Designing a minibinder against immunity protein Imm1

The target is immunity protein Imm1 of a predicted polymorphic toxin system from Pseudonocardiaceae, possibly a single domain of it.

Target sequence: MGSLNAYYARDHAAEPVTLSTSADVAAFVERLRARSLETGPLLAQVYLTDDVHAQELSAGVDGDRGVLRYAGREWFEGVYSLGDEAGSDEALVYYYMDNDTEFPPNSQVSVDVVRRAVEEYLRTNGERPTGVRWQADR

Starting binder: GIKIGPDLSLDEAKEVLEKEYGFEVLLATEFKVGDDKVLIFVVKDKNTNALLIITFYKSDDSVSVLERYLPPNLTDKEIKEFLEDFKEALQ

Computed backbone of the complex, before any changes:
Amino acid sequence: MGSLNAYYARDHAAEPVTLSTSADVAAFVERLRARSLETGPLLAQVYLTDDVHAQELSAGVDGDRGVLRYAGREWFEGVYSLGDEAGSDEALVYYYMDNDTEFPPNSQVSVDVVRRAVEEYLRTNGERPTGVRWQADR
Amino acid sequence: GIKIGPDLSLDEAKEVLEKEYGFEVLLATEFKVGDDKVLIFVVKDKNTNALLIITFYKSDDSVSVLERYLPPNLTDKEIKEFLEDFKEALQ
């Protein structure tokens, strides 16, 4: 039975947010949503607790919207969420510990999609969420 | 984003990452895939403490860059193991 370690703030390096249940995931995503209203777009990196080499799910939240990236050793370039048609050609920017991270302009999905993706990732012990449409970065 | 010139050596690219981007380079390696040269760096961003693996894939006159975050707090041993796994996956 797996769990996840999630990181989005600098103090998480010492004490990550551990996600073991769907309730943990819901609380985590809600905390990101609430904080993003104060700071702007935030990005969390989410790993399997027991296998840091396997894959990474990146979960970004900006109010009621968000972004996702899934990458692993077999898929090292990663894939991004595919959302609605973009309003511009400019990359979306989410901040991981204040590090700016670019996402494709058309990658934005609802925060509910982000929450469900992290829940599925937990439940499947790290498999790529199937409730997300995925695209490669060009 | 991070950019380097296509002609930079491993040591020259390291200097760019350190001086222009504010990274502390923890590990650096290079190898060939076909005619292309691949440079891989594991770095810590001095300003954010984020740990990253940065891959430069160089062919002819062009360079493409892949950046991934790593879990913070990896030990030196874990970083080396991850780098070796990552190199194997690129081949």

All structures and binding outcomes here are computed, and none has been measured.

Adding p.Tyr69Glu+p.Pro71Val+p.Asp85Asn+p.Leu90Ile to the starting binder, the first parent, should make binding far weaker. In the parent, Tyr69 rests against target Gln45 and Tyr96 and hydrogen-bonds to target Asn99 and Thr101, while Pro71 sits against target Tyr47 and Val52. The candidate has no reliable placement. Losing the aromatic ring is a plausible cause, though no edit is isolated.

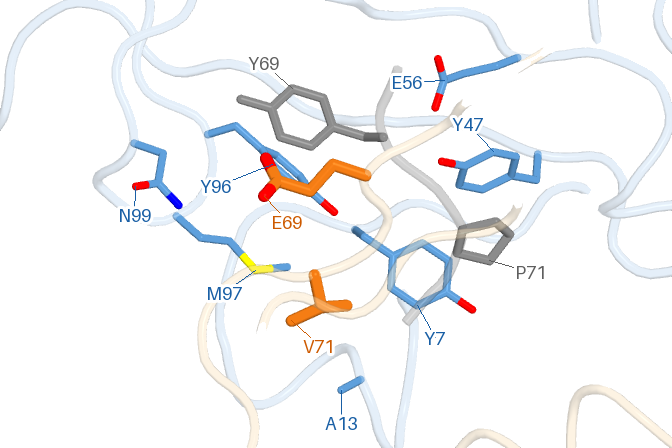
Binder edits p.Tyr69Glu+p.Pro71Val near target Tyr47, Tyr96 and Asn99, with old side chains gray, new ones orange and target residues blue. Only one of the repeated predictions is pictured each time, with dashes for its possible hydrogen bonds; some don't hold up in repeat predictions, and the text doesn't count them.

Grafting p.Arg68Tyr+p.Tyr69Asn onto the parent is predicted to loosen its grip. On the binder's fourth strand, Tyr68 trades target Ala71 for Glu56, Arg69 and Phe76. Asn69 keeps the backbone hydrogen bond to target Tyr47 but seems too short to reach target Asn99 and Thr101.

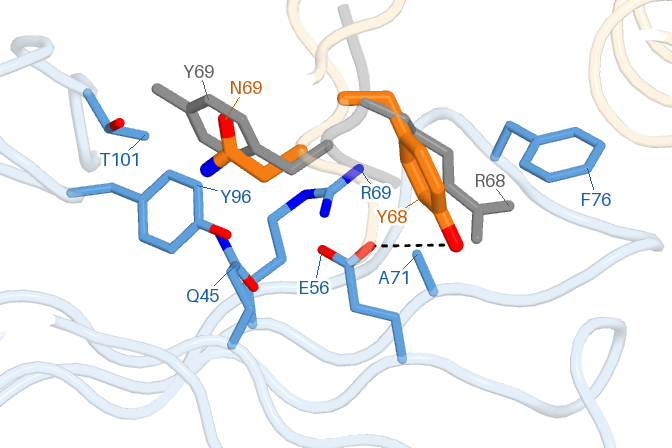
Edits p.Arg68Tyr+p.Tyr69Asn with target Glu56, Phe76, Tyr96 and Thr101.

Variant p.Asp45Gln+p.Leu52Thr+p.Glu81Asn+p.Leu90Phe is modelled as roughly equivalent to the parent, which stays. Gln45 preserves the hydrogen bond to target Asn99, and binder positions 52 and 81 contribute little contact either way. Phe90 gives up leucine's contact with target Phe76 at no evident net cost.

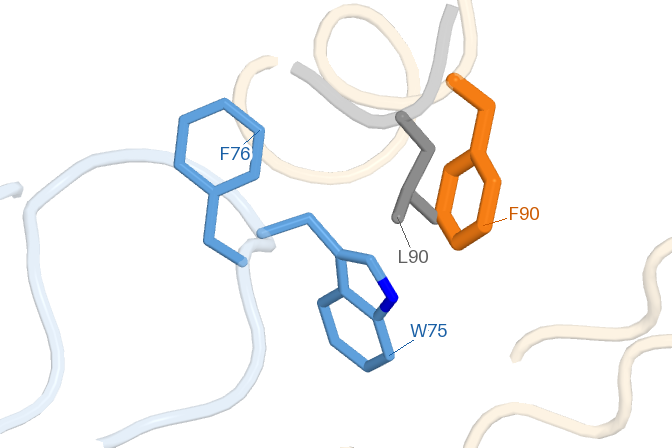
Edit p.Leu90Phe with target Trp75 and Phe76.

For p.Thr48Lys+p.Ala50Trp+p.Pro72Tyr+p.Leu90Val, the predicted binding outlook is negative. The binder's loop residue Thr48 lies against target Met97, Asp98 and Asn99, and lysine loses that fit. Tyr72 lacks proline's contact with target Tyr7, and Val90 only grazes target Phe76. Trp50 reaches more of the target, apparently without compensating.

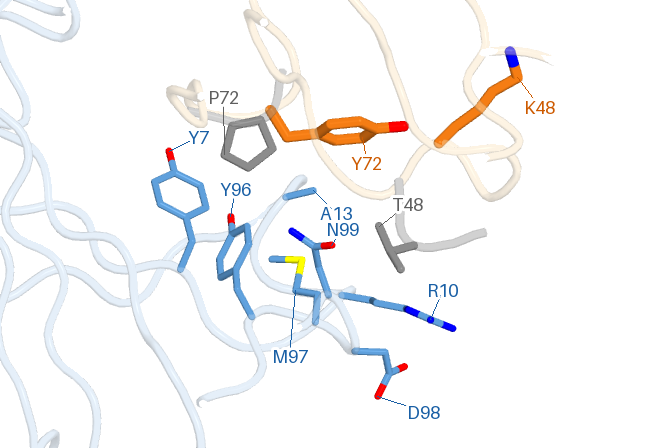
Edits p.Thr48Lys+p.Pro72Tyr with target Tyr7, Ala13, Met97 and Asp98.

The binder with p.Tyr69Leu+p.Pro72Tyr is expected to underperform the parent badly, and no dependable complex emerges. Since the previous candidate still docks with Tyr72, suspicion falls on Leu69, which is hydrophobic but has neither tyrosine's flat ring nor its hydroxyl.

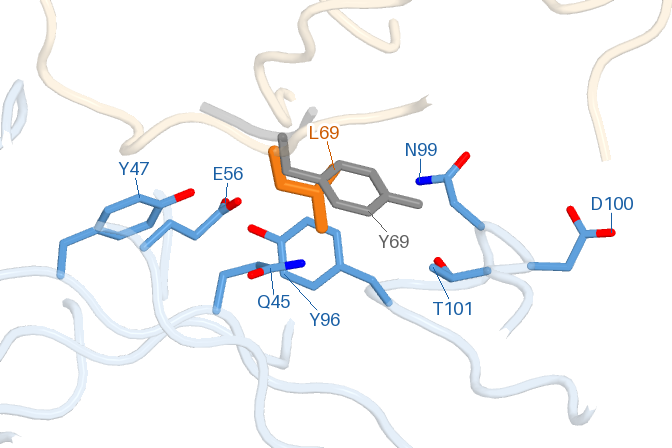
Edit p.Tyr69Leu with target Gln45, Tyr96, Asn99 and Thr101.

What p.Leu70His+p.Phe82Met does, in the prediction, is sharply reduce binding. The parent's Leu70 only brushes target Tyr47, while Phe82, in the second helix, leans on target His53. The candidate cannot be placed confidently. These residues may support the binder's own fold, but the contacts do not settle the cause.

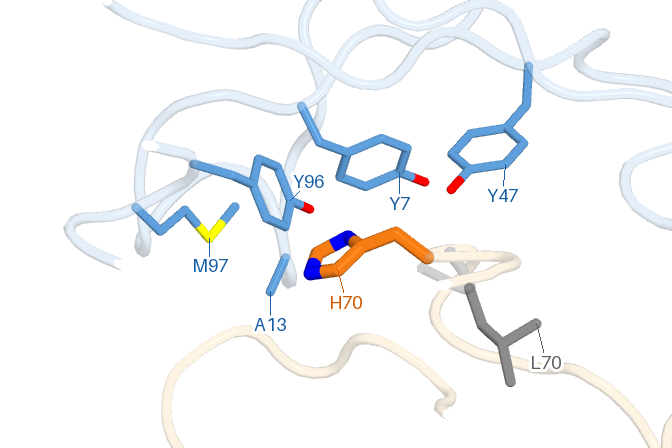
Edit p.Leu70His with target Tyr47 and Tyr96.

Adding p.Asn47Lys+p.Ser64Lys should make binding tighter, and this candidate becomes the parent. Binder position 47 keeps its backbone hydrogen bond to target Arg10. On the fourth strand, Ser64 makes no lasting contact, whereas the longer, positive Lys64 forms a salt bridge with target Glu77. That is the likelier source of the gain, though the edits are not separated.

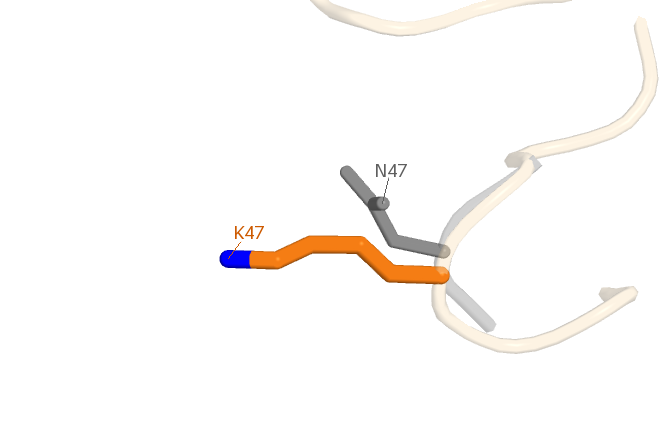
Edit p.Asn47Lys, with no target residue near enough to be drawn.

Grafting p.Asp85Glu+p.Leu90Tyr onto the parent is predicted to improve its grip, and both edits carry forward. Glu85 keeps the hydrogen bond to target His53 and salt bridge to target Arg73 that Asp85 makes in the parent. Tyr90, like leucine, lies against target Phe76, and the backbone of binder Gly1 gains a hydrogen bond to target Glu102. The larger helix side chains may fit better, but their unchanged partners leave the reason uncertain.

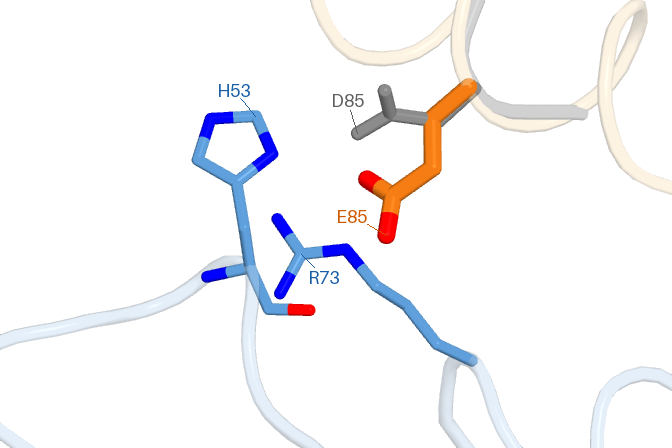
Edit p.Asp85Glu with target His53 and Arg73.

Variant p.Leu66Asn+p.Pro72Ser is modelled as a severely compromised binder. Polar Asn66 stays by target Phe76 but leaves target Glu77, and Ser72 loses target Tyr7 and scarcely reaches target Ala13. The binder shifts, and its Arg68 loses a salt bridge to target Glu56. The nonpolar leucine and proline probably help seat it.

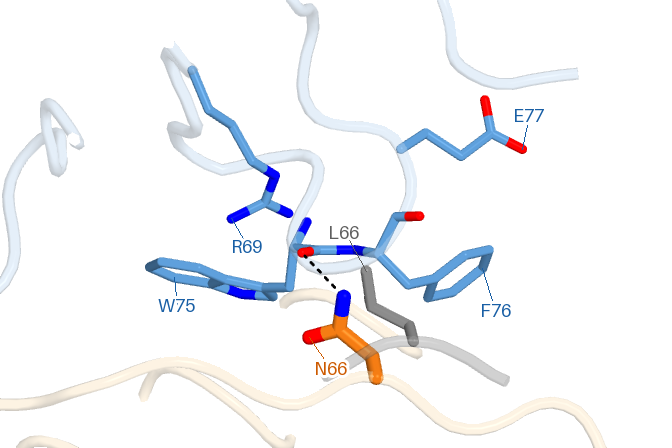
Edit p.Leu66Asn with target Trp75, Phe76 and Glu77.

For p.Phe82Asp+p.Phe86Tyr, the predicted binding outlook is strongly negative. Asp82 hydrogen-bonds to target His53 but abandons target Val52, and binder Glu85 loses its own bond to that histidine. Tyr86 still meets target Phe76, so a charge replacing the ring at 82 looks the likelier problem.

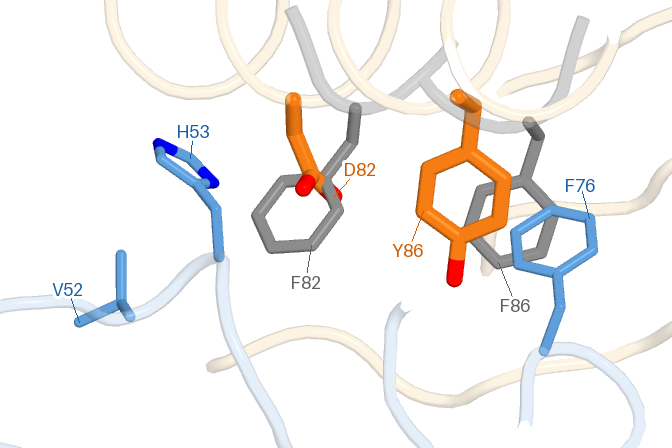
Edits p.Phe82Asp+p.Phe86Tyr with target Val52, His53 and Phe76.

The binder with p.Asp11Glu+p.Asp45Lys+p.Glu78Gln+p.Ala89Asn is expected to outbind the parent, and replaces it. Lys45, on the second strand, settles against target Asn99, which aspartate only grazes in the parent. Nearby, binder Thr48 gains a hydrogen bond to the backbone of target Met97. Asn89 keeps alanine's contact with target Phe76, while Glu11 and Gln78 contribute little directly. Reduced negative charge may suit this acidic target, but no single edit can be credited.

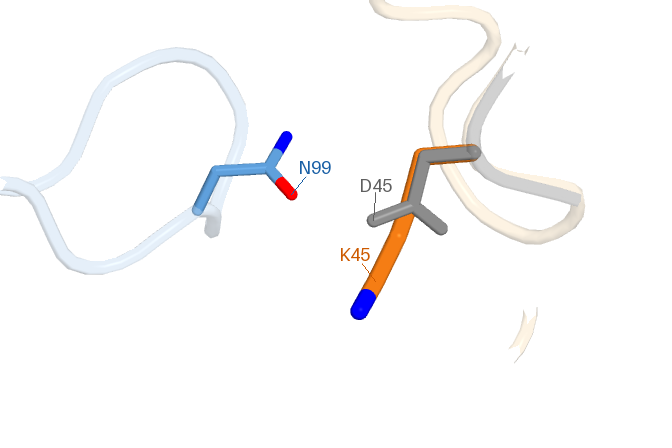
Edit p.Asp45Lys with target Asn99.

What p.Leu70Tyr+p.Asn73Asp does, in the prediction, is reduce binding. Tyr70 gains a backbone hydrogen bond to target Tyr47. Asp73 keeps target Tyr7 but, lacking asparagine's donor group, loses the bond to the backbone of target Ala13. Binder Arg68 also loses its salt bridge to target Glu56.

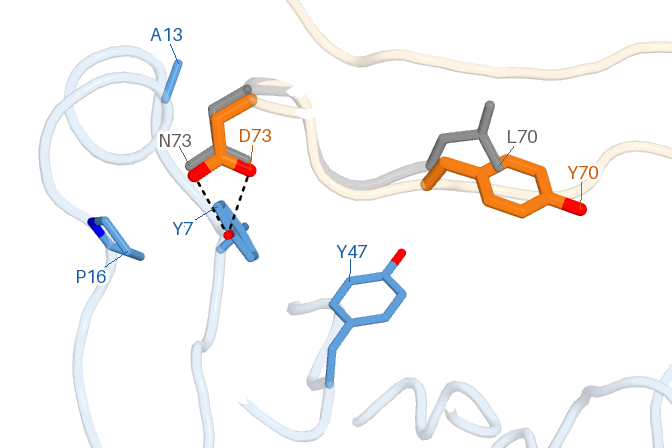
Edits p.Leu70Tyr+p.Asn73Asp with target Tyr7, Ala13 and Tyr47.

Adding p.Asn49Gly+p.Asn73Asp should leave binding about the same, and the parent stays. Gly49 gives up only a glancing contact with target Arg10. Asp73 again loses the bond to target Ala13, which suggests that this bond is dispensable and that Tyr70 is the main liability in the previous candidate.

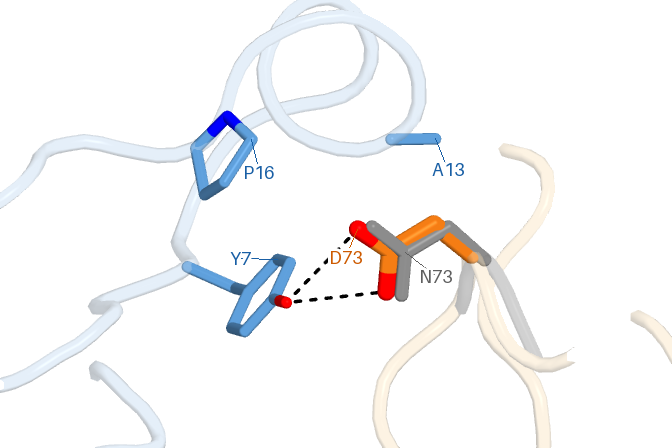
Edit p.Asn73Asp with target Tyr7, Ala13 and Pro16.

Grafting p.Pro72Phe+p.Glu85Gln onto the parent is predicted to loosen its grip. Phe72 keeps proline's partners and adds target Met97, but binder Thr48 loses its hydrogen bond there, perhaps through crowding. Neutral Gln85 remains beside target Arg73 without the salt bridge. Either change could account for the loss.

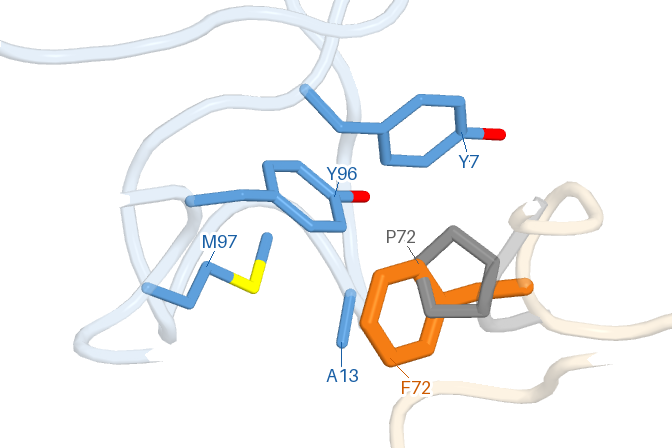
Edit p.Pro72Phe with target Tyr7, Ala13 and Met97.

Variant p.Arg68Tyr+p.Leu70Phe is modelled as a heavily compromised binder. Tyr68 makes broad contact but cannot reproduce arginine's salt bridge to target Glu56, and it loses the hydrogen bond to the backbone of target Phe76. Phe70 meets target His53, the binder shifts, and its Thr48 leaves target Met97 and Asp98. The new contacts seem to come at the expense of the original fit.

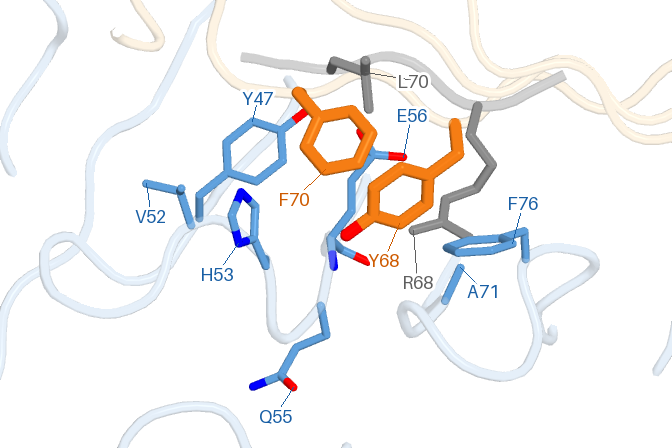
Edits p.Arg68Tyr+p.Leu70Phe with target His53, Glu56 and Phe76.

For p.Phe23Trp+p.Arg68Lys, the predicted binding outlook is strongly negative. Trp23, on the first strand, loses a marginal contact with target Asn99. Lys68 retains the salt bridge to target Glu56 but loses target Ala71 and the bond to the backbone of target Phe76. Charge alone may not replace arginine's branched hydrogen-bonding tip, although the bulky tryptophan could also disturb the fold.

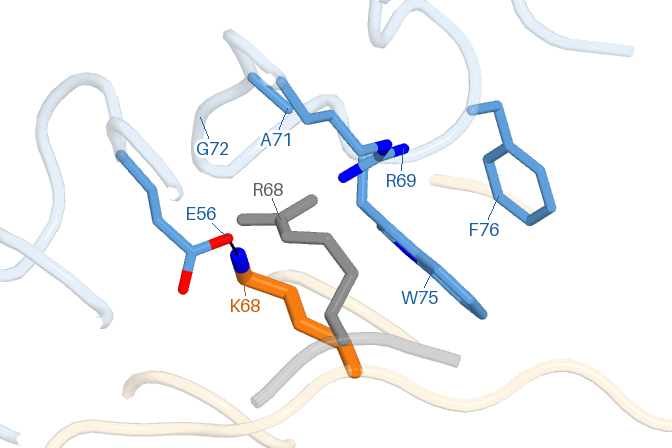
Edit p.Arg68Lys with target Glu56, Ala71 and Phe76.

The binder with p.Lys45Glu+p.Leu66Ile is expected to underperform the parent. Glu45 hardly reaches target Asn99 and brings negative charge back near an acidic stretch of the target. Ile66 keeps target Glu77 but loses target Phe76, suggesting that leucine's shape matters as well as its hydrophobicity.

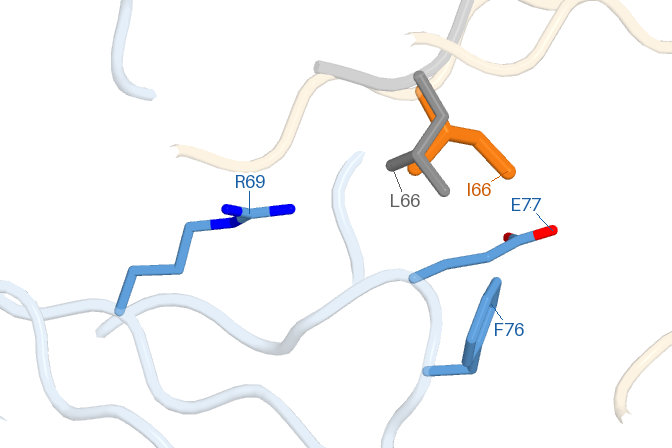
Edit p.Leu66Ile with target Phe76 and Glu77.

What p.Leu66Tyr+p.Asn89Ile does, in the prediction, is greatly reduce binding. Ile89 maintains contact with target Phe76, but Tyr66 loses it, and binder Lys64 loses its salt bridge to target Glu77. The larger ring probably fits poorly in leucine's place.

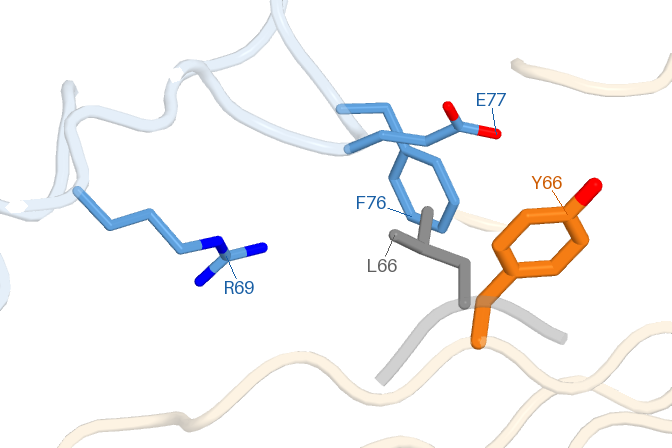
Edit p.Leu66Tyr with target Arg69, Phe76 and Glu77.

Adding p.Phe23Val+p.Glu85Asp+p.Asn89Val+p.Tyr90Val should make binding far weaker. Asp85 keeps its bond to target His53 but here loses the salt bridge to target Arg73. Val89 and Val90 both leave target Phe76, and Val23 no longer brushes target Asn99. The binder's second helix appears to lose much of its hold.

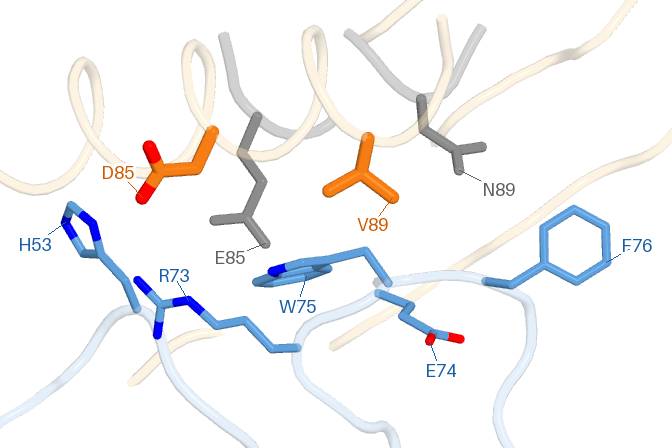
Edits p.Glu85Asp+p.Asn89Val with target His53, Arg73 and Phe76.

The best design carries p.Asp11Glu+p.Asp45Lys+p.Asn47Lys+p.Ser64Lys+p.Glu78Gln+p.Asp85Glu+p.Ala89Asn+p.Leu90Tyr. It has a confidently modelled interface and is predicted to bind far better than the starting binder.

Final binder: GIKIGPDLSLEEAKEVLEKEYGFEVLLATEFKVGDDKVLIFVVKKKKTNALLIITFYKSDDSVKVLERYLPPNLTDKQIKEFLEEFKENYQ

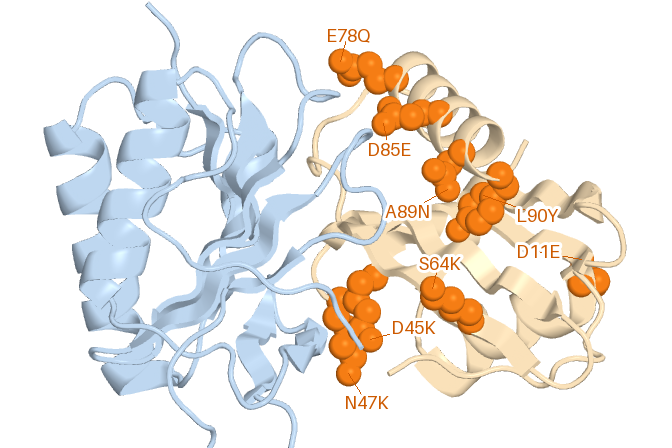
The final complex, with the target pale blue, the binder pale orange and side chains that differ from the start as orange spheres.

The predictions favor a binder built around its fourth strand and the loop that follows. That means Lys64 to pair with target Glu77, Leu66 against target Phe76, Arg68 to link target Glu56 with the Phe76 backbone, and Tyr69 to reach target Tyr96 and Thr101. Binder Pro71 and Pro72 supply compact nonpolar surfaces for target Tyr7, Ala13, Tyr47 and Val52.

On the binder's second helix, they favor aromatic Phe82 against target Val52 and His53, acidic Glu85 for target His53 and Arg73, and Phe86 and Tyr90 around target Phe76. Binder Lys45 and the small Thr48 and Ala50 suit the target stretch from Tyr96 to Asn99.

Changes to avoid include replacing binder Leu66, Arg68, Tyr69, Pro72 or Phe82, putting a ring at 70, and shrinking 90 to valine. These all come from combined edits, so the evidence against any one is indirect. Binder positions 49, 52, 73 and 81 appear more tolerant.